How does a binder get a grip on a surface where greasy side chains, charged groups and exposed backbone lie side by side? It has to cover the hydrophobic parts while offering the polar ones something in exchange for the water they lose. That is the problem at this site on the transcriptional regulator MraZ from Chloroflexota, and our binder is a nanobody. All structures and outcomes here are computed rather than measured, with each effect judged by comparing predicted interfaces.

Here is the target: MLMVGNYVHNLDAKGRLTLPARFREPLASGVVITKGIGEYLDLYPIAAFEALSQRMREKVPWAERDLLRYFFAYAISDVPDRQGRILVPQMLREHAHLTLEGEVLIAGVQDHLEIWNPKLWTSRMDNITLAMLEEKIRQYSI

And here is the starting nanobody: QVQLQESGGGLVQAGGSLRLSCAASGSRYIIVVMGWYRQAPGKQREFVAISILSTTDYAGSVKGRFTISRDNAKNTVYLQMNSLEPEDTAVYYCNVLFLGTYYWGQGTQVTVSA

A model of the two together, with the target as the first chain:
Amino acid sequence: MLMVGNYVHNLDAKGRLTLPARFREPLASGVVITKGIGEYLDLYPIAAFEALSQRMREKVPWAERDLLRYFFAYAISDVPDRQGRILVPQMLREHAHLTLEGEVLIAGVQDHLEIWNPKLWTSRMDNITLAMLEEKIRQYSI
Amino acid sequence: QVQLQESGGGLVQAGGSLRLSCAASGSRYIIVVMGWYRQAPGKQREFVAISILSTTDYAGSVKGRFTISRDNAKNTVYLQMNSLEPEDTAVYYCNVLFLGTYYWGQGTQVTVSA
């Protein structure tokens, strides 16, 4: 299933995040949450994470995987509850600047979700100029 | 705080088998990265096997003889060791990487007699 679109939800007082209803089925058997390569979190369906992990095993020797330790060292796995909620541990909330009872932007990026502080998302998007976008579209022949 | 409890070590004749177990407690999450290391007397601790959920990998010296597996509901990792050789004699350590911290078991002795 393609995971697309942006959704604004809240963390509750315990740090639980309600996942968008349209993604409940593909996420029902479990998720992996890890640090993004920026101040956001990645959230994968189990199958997508295992596919990614297998590709890393095939392409990157274990002895040379220091760059990937950032990704694996902070990964947790859990199963969403009956209300489609997942508890985000404090260390990951701090990495992405997520506040209890605060808004969270959930962005679909094809095979997984990104979890953002909405202010940081807006700042990231505001730094993309039309000139930069046109150049990338030309570069990739889109 | 994750705590690790190892079991299954012992004395076995060459060609024999042993199964090590390591139960992790103290996490409500499924631990994504679990593995095994070993240390022979006078040598450095060396990698044996790792499990990243269902993705596994092995040191070359044990590939084909050792199998890592896990039970996610119990946060428990196993090491099935077959066709044991005297060179496999070592203290075997369970290892978990969780939220940026390495956790180690106290080790279990495996001794393979010729």
């Amino acid at each position: 299933m393609l995971m697309v679109g942006n959704y604004v939800h809240n963390l509750d007082a315990k740090g639980r995040l309600t996942l968008p209803a349209r993604f409940r089925e593909p996420l029902a058997s479990g998720v992996v949450i890890t640090k993004g390569i920026g101040e956001y979190l990645d959230l994968y369906p189990i199958a997508a994470f295992e596919a990614l992990s297998q590709r890393m095993r095939e392409k990157v020797p274990w002895a040379e995987r220091d760059l990937l330790r950032y990704f694996f060292a902070y990964a947790i796995s859990d199963v969403p509850d009956r209300q489609g909620r997942i508890l985000v541990p404090q260390m990951l909330r701090e990495h992405a600047h997520l506040t209890l009872e605060g808004e969270v932007l959930i962005a679909g990026v094809q095979d997984h979700l990104e979890i953002w502080n909405p202010k940081l998302w807006t700042s990231r998007m505001d730094n993309i100029t039309l000139a930069m976008l046109e150049e990338k579209i030309r570069q990739y022949s889109i | 705080q994750v705590q690790l409890q190892e079991s299954g070590g012992g004395l076995v004749q060459a060609g024999g088998s042993l199964r090590l177990s390591c139960a992790a407690s103290g996490s409500r999450y499924i631990i994504v990265v679990m593995g095994w290391y070993r240390q022979a007397p006078g040598k450095q601790r060396e990698f044996v096997a790792i499990s990243i959920l269902s993705t596994t990998d092995y040191a070359g010296s044990v590939k084909g003889r050792f199998t890592i597996s896990r039970d996610n509901a119990k946060n428990t990792v196993y090491l099935q060791m077959n066709s044991l050789e005297p060179e496999d004699t070592a203290v075997y350590y369970c290892n978990v990487l969780f939220l940026g911290t390495y956790y180690w078991g106290q080790g279990t002795q495996v001794t393979v007699s010729a």

Numbering runs sequentially along each chain, without any antibody scheme. Each trial modifies the incumbent, the best design so far, and its substitutions carry forward only if the modelled interaction gets stronger.

We begin in the nanobody's CDR1 loop with Ile30 to Leu. The isoleucine rests against the target's Ser77, and their backbones share a hydrogen bond. The modelled interaction gets weaker. Leucine keeps both contacts, so they leave the loss unexplained.

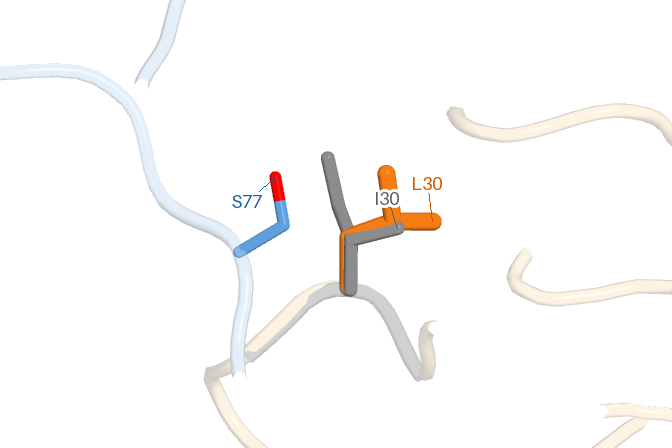
Ile30 to Leu beside target Ser77, with the old side chain in gray, the new one in orange and the target in blue. These views use one predicted model apiece and draw its polar contacts as dashes; some don't hold up in repeat predictions, and the text doesn't count them.

The second trial pairs Arg28 to Gly with Tyr29 to Phe, both in CDR1. The arginine forms a salt bridge with target Asp78 and leans on Leu87. The tyrosine lies against target Ile76, Asp78 and Pro89 and hydrogen-bonds to the Leu87 backbone. Together, the substitutions weaken the modelled interaction. Glycine makes no lasting contact, phenylalanine packs without the hydrogen bond, and binder Thr55 loses its bond to target Ser53. This trial alone cannot divide the blame.

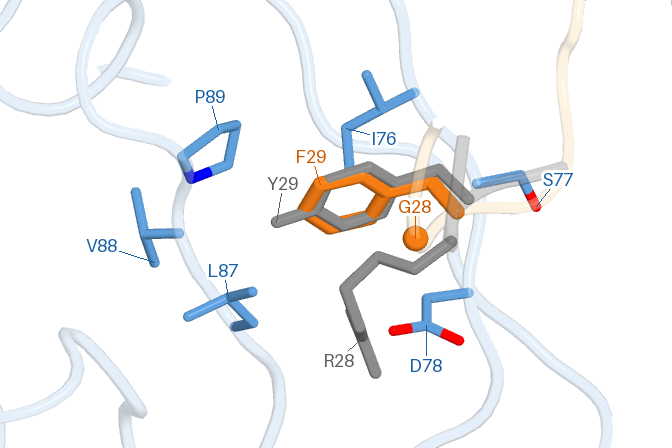
Arg28 to Gly and Tyr29 to Phe, with target Ile76 through Asp78 and Leu87 through Pro89.

Now take Arg28 to Asn by itself, again replacing the partner of target Asp78 and Leu87. The result is a weaker modelled interaction. Asparagine only grazes Asp78, and binder Val33 slips off target Phe72. Since the salt bridge and the Leu87 packing vanish together, either could matter.

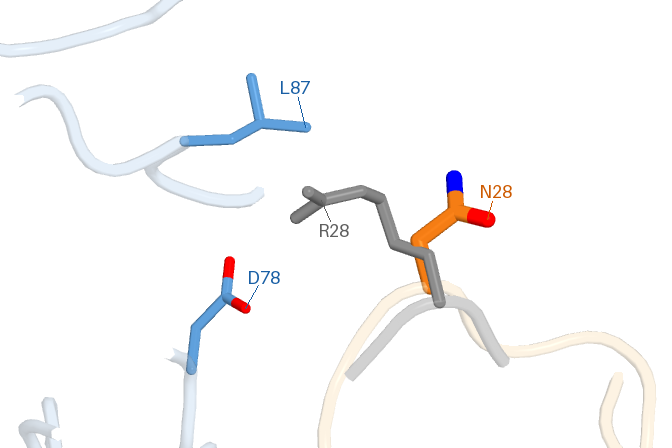
Arg28 to Asn near target Asp78 and Leu87.

In CDR2 we try Thr56 to Ile, where the binder's backbone hydrogen-bonds to target Arg57. The modelled interaction is essentially unchanged. The bond survives, although binder Val33 again leaves target Phe72. A contact made through the backbone probably asks little of the side chain.

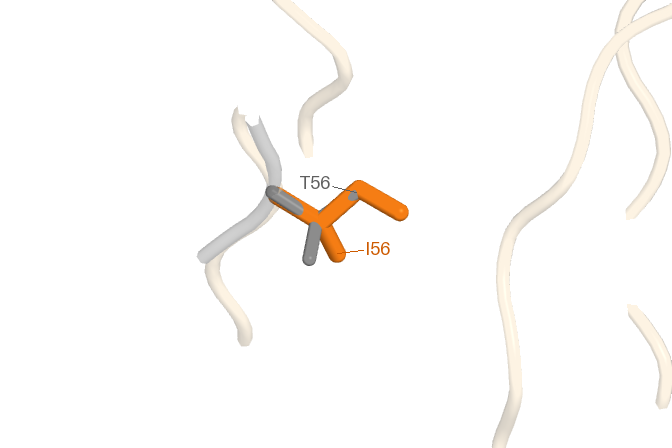
Thr56 to Ile, with no target residue near enough to draw.

Next door, Asp57 to Ser replaces the binder's half of a salt bridge with target Arg57. The modelled interaction holds about level. Serine hardly reaches the arginine, which suggests that this bridge adds little, perhaps because water serves both charges nearly as well.

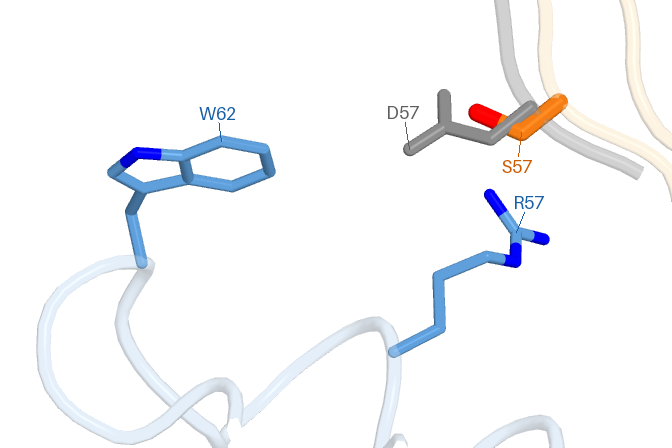
Asp57 to Ser, with target Arg57 and Trp62.

What about Tyr29 to Phe alone? Recall that the tyrosine covers target Ile76, Asp78 and Pro89 and bonds to the Leu87 backbone. The modelled interaction weakens. Phenylalanine touches all four residues but has no hydroxyl to donate a hydrogen bond. That is the likely cause, though the contact between binder Val33 and target Phe72 also goes.

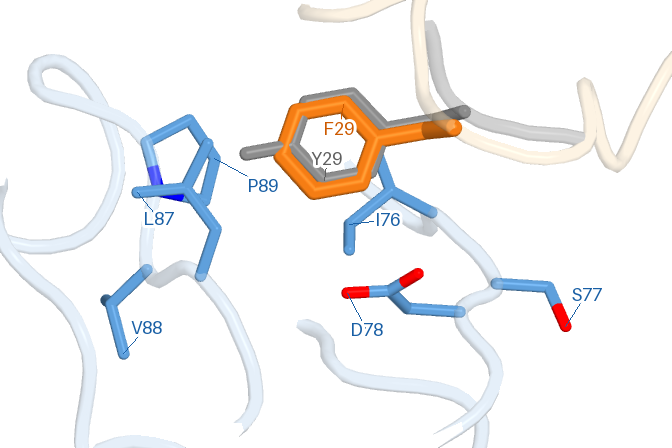
Tyr29 to Phe among target Ile76, Asp78, Leu87 and Pro89.

Over in CDR3, Tyr102 to Leu changes a residue that merely brushes target Arg69. The modelled interaction gets stronger, and this design becomes the incumbent. Leucine has no stable contact with the target, so the interface offers no clear explanation.

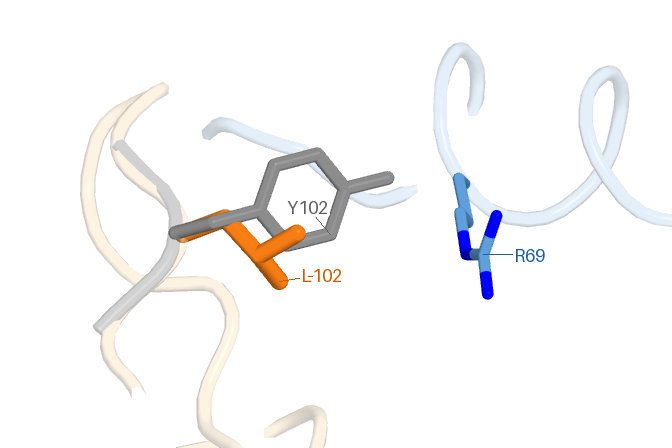
Tyr102 to Leu near target Arg69.

Back in CDR2 comes Thr55 to Gln. The threonine sits against target Ser53 and Arg57 and hydrogen-bonds to the serine. Here the modelled interaction comes out weaker. Glutamine finds new bonds, to target Arg57 and the Glu50 backbone, but gives up Ser53. Meanwhile binder Thr56 loses its bond to Arg57, and binder Ile52 leaves target Phe49. The longer side chain seems to win its contacts at its neighbours' expense.

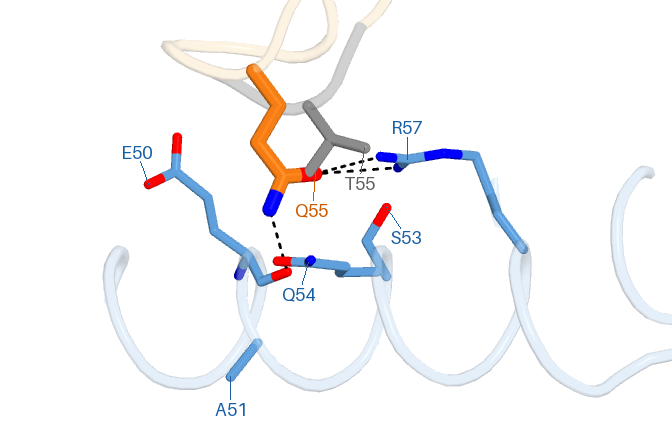
Thr55 to Gln, with target Glu50, Ser53, Gln54 and Arg57.

The following trial combines Thr55 to Leu, at that same spot by target Ser53 and Arg57, with Val33 to Gln in CDR1, where valine touches target Phe72. This pair makes the modelled interaction weaker. Glutamine scarcely meets Phe72, leucine shifts to target Glu50 and Gln54, and binder Ile52 again loses target Phe49. Either substitution could be responsible.

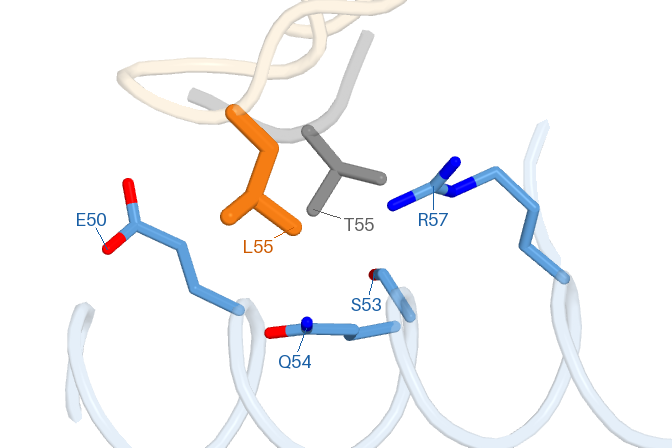
Thr55 to Leu, with target Glu50, Ser53, Gln54 and Arg57.

Consider Gly100 to Thr in CDR3, where the glycine makes a backbone-to-backbone hydrogen bond with target Ala73. The modelled interaction becomes far weaker, and the nanobody can no longer be placed with confidence. Plausibly the loop needs glycine's small size or its unusual backbone angles.

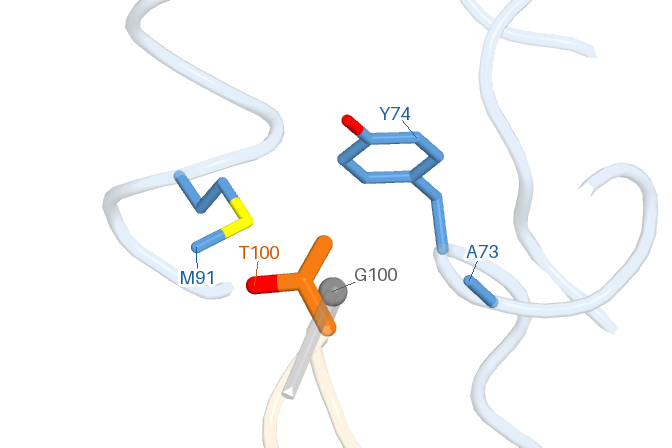
Gly100 to Thr, with target Ala73, Tyr74 and Met91.

One position earlier we have Leu99 to Ile. The leucine also pairs its backbone with target Ala73, while its side chain meets Ile76 and Pro89. We get a weaker modelled interaction. Isoleucine keeps those contacts and even adds target Met91, so the cause is unclear, though branching next to the backbone may fit less comfortably.

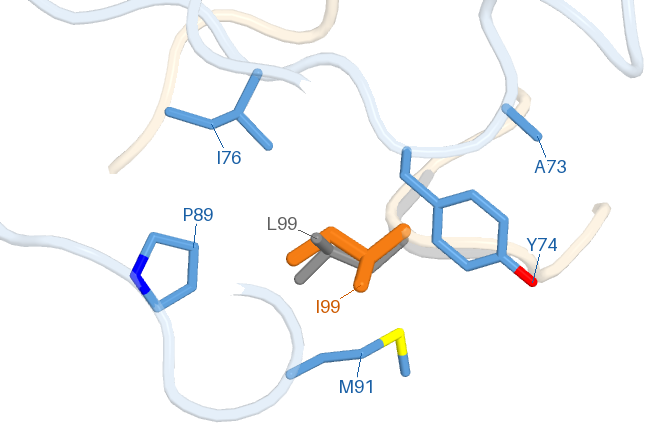
Leu99 to Ile among target Ala73, Ile76, Pro89 and Met91.

Returning to CDR1, Tyr29 to Trp replaces the ring that covers target Ile76, Asp78 and Pro89 and bonds to the Leu87 backbone. The modelled interaction strengthens, and Trp29 joins Leu102 in the incumbent. Tryptophan keeps all of that and also presses against Leu87. Elsewhere, binder Ile50 gains target Arg69, and binder Leu99 gains target Leu92. Set beside phenylalanine, this suggests that the site rewards a broad ring carrying a hydrogen-bond donor.

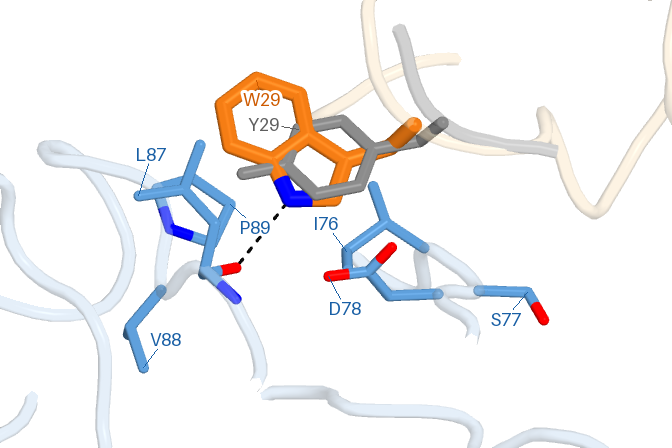
Tyr29 to Trp among target Ile76, Asp78, Leu87 and Pro89.

In the same loop we try Val32 to Ile. This valine nestles among target Phe49, Ala75, Ile76 and Ser77. The modelled interaction gets much weaker. Isoleucine retains these neighbours and reaches the target's own Val32, but binder Ile50, Ile52 and Thr55 each lose a packing contact. One extra carbon in a tight pocket may be enough to unseat CDR2.

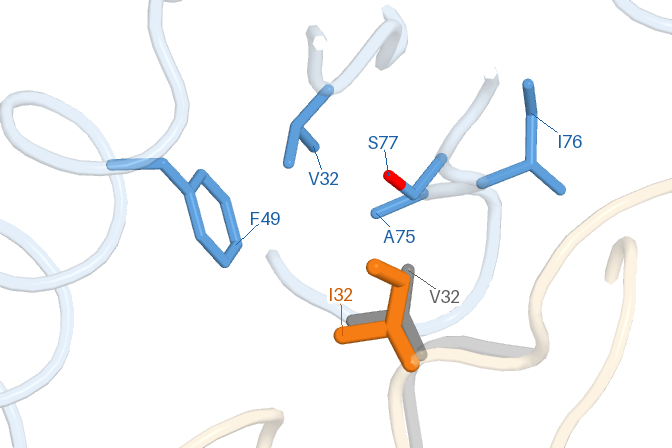
Binder Val32 to Ile, with target Val32, Phe49, Ala75, Ile76 and Ser77.

Val32 to Ser puts a smaller, polar binder residue into that same pocket. A far weaker modelled interaction follows, with no reliable placement of the nanobody. Taken together, the two trials imply that both valine's size and its hydrophobicity matter.

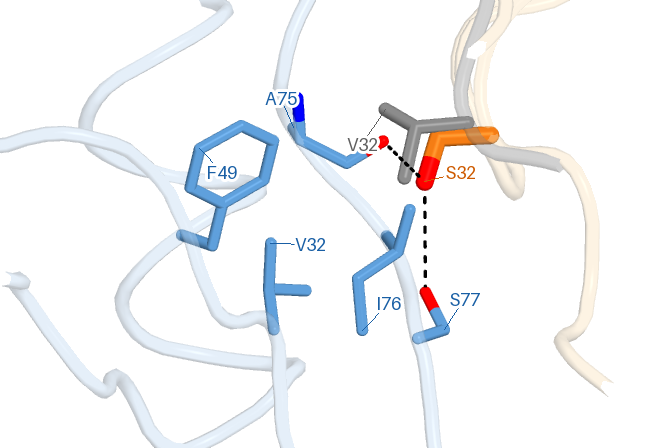
Binder Val32 to Ser, with target Val32, Phe49, Ala75, Ile76 and Ser77.

In CDR2, Tyr58 to Val and Ala59 to Pro arrive together, at positions that only skim target Trp62. The modelled interaction grows stronger, so both enter the incumbent. Valine remains peripheral, but proline now lies against Trp62, as does binder Ile50, and binder Leu53 picks up target Ser77. Better coverage of the tryptophan is a plausible reason, although neither substitution can claim the credit alone.

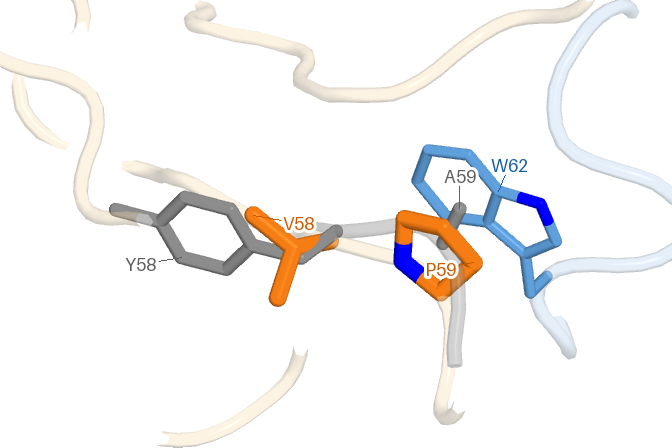
Tyr58 to Val and Ala59 to Pro beside target Trp62.

Arg28 to Leu revisits the CDR1 residue that bridges to target Asp78 and leans on Leu87. The modelled interaction stays about the same, so arginine remains. Leucine loses the salt bridge but keeps the Leu87 contact. Asparagine, tried in an earlier incumbent, kept neither, which points to packing as the more important part.

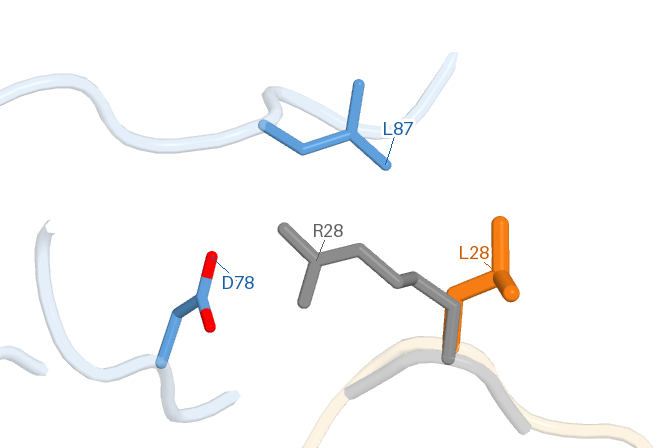
Arg28 to Leu near target Asp78 and Leu87.

Arg28 to Phe offers those same two target residues an aromatic ring. There is no appreciable change in the modelled interaction, and the incumbent stands. Phenylalanine also rests on Leu87 without a salt bridge, supporting the same reading.

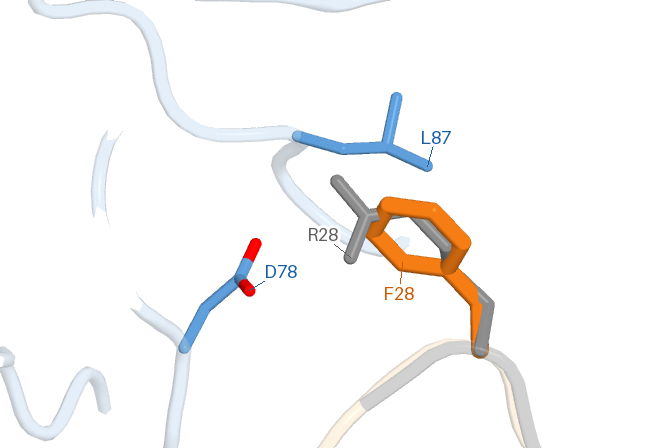
Arg28 to Phe near target Asp78 and Leu87.

The best design overall therefore carries Tyr29 to Trp, Tyr58 to Val, Ala59 to Pro and Tyr102 to Leu. Its modelled interaction is far stronger than that of the starting nanobody, and its interface is predicted with confidence.

Here is its sequence: QVQLQESGGGLVQAGGSLRLSCAASGSRWIIVVMGWYRQAPGKQREFVAISILSTTDVPGSVKGRFTISRDNAKNTVYLQMNSLEPEDTAVYYCNVLFLGTLYWGQGTQVTVSA

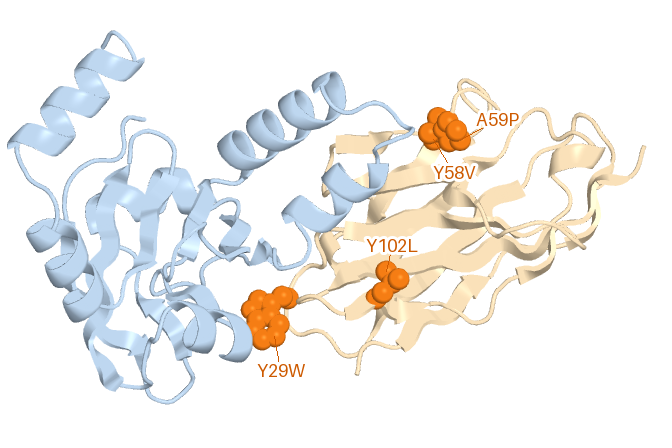
The final complex, with the target in pale blue, the binder in pale orange and the substituted side chains as orange spheres.

So what does this target want? In CDR1, the predictions favor a large aromatic donor at binder position 29, bonded to the target's Leu87 backbone, and a snug valine at 32. Position 28 appears to need a side chain that reaches Leu87, charged or not. Where the backbones pair, at target Ser77 and Ala73, they favor keeping binder Ile30, Leu99 and especially Gly100. In CDR2 they favor a compact threonine at 55 facing target Ser53, and valine and proline together at 58 and 59 by target Trp62. Leucine is preferred to tyrosine at binder position 102, for no evident reason.

On these predictions, avoid crowding the pocket around binder Val32 or putting a polar group in it, adding bulk at Gly100, and removing the donor at 29. And do not assume that leucine and isoleucine are interchangeable, or that a salt bridge contributes much just because it is there.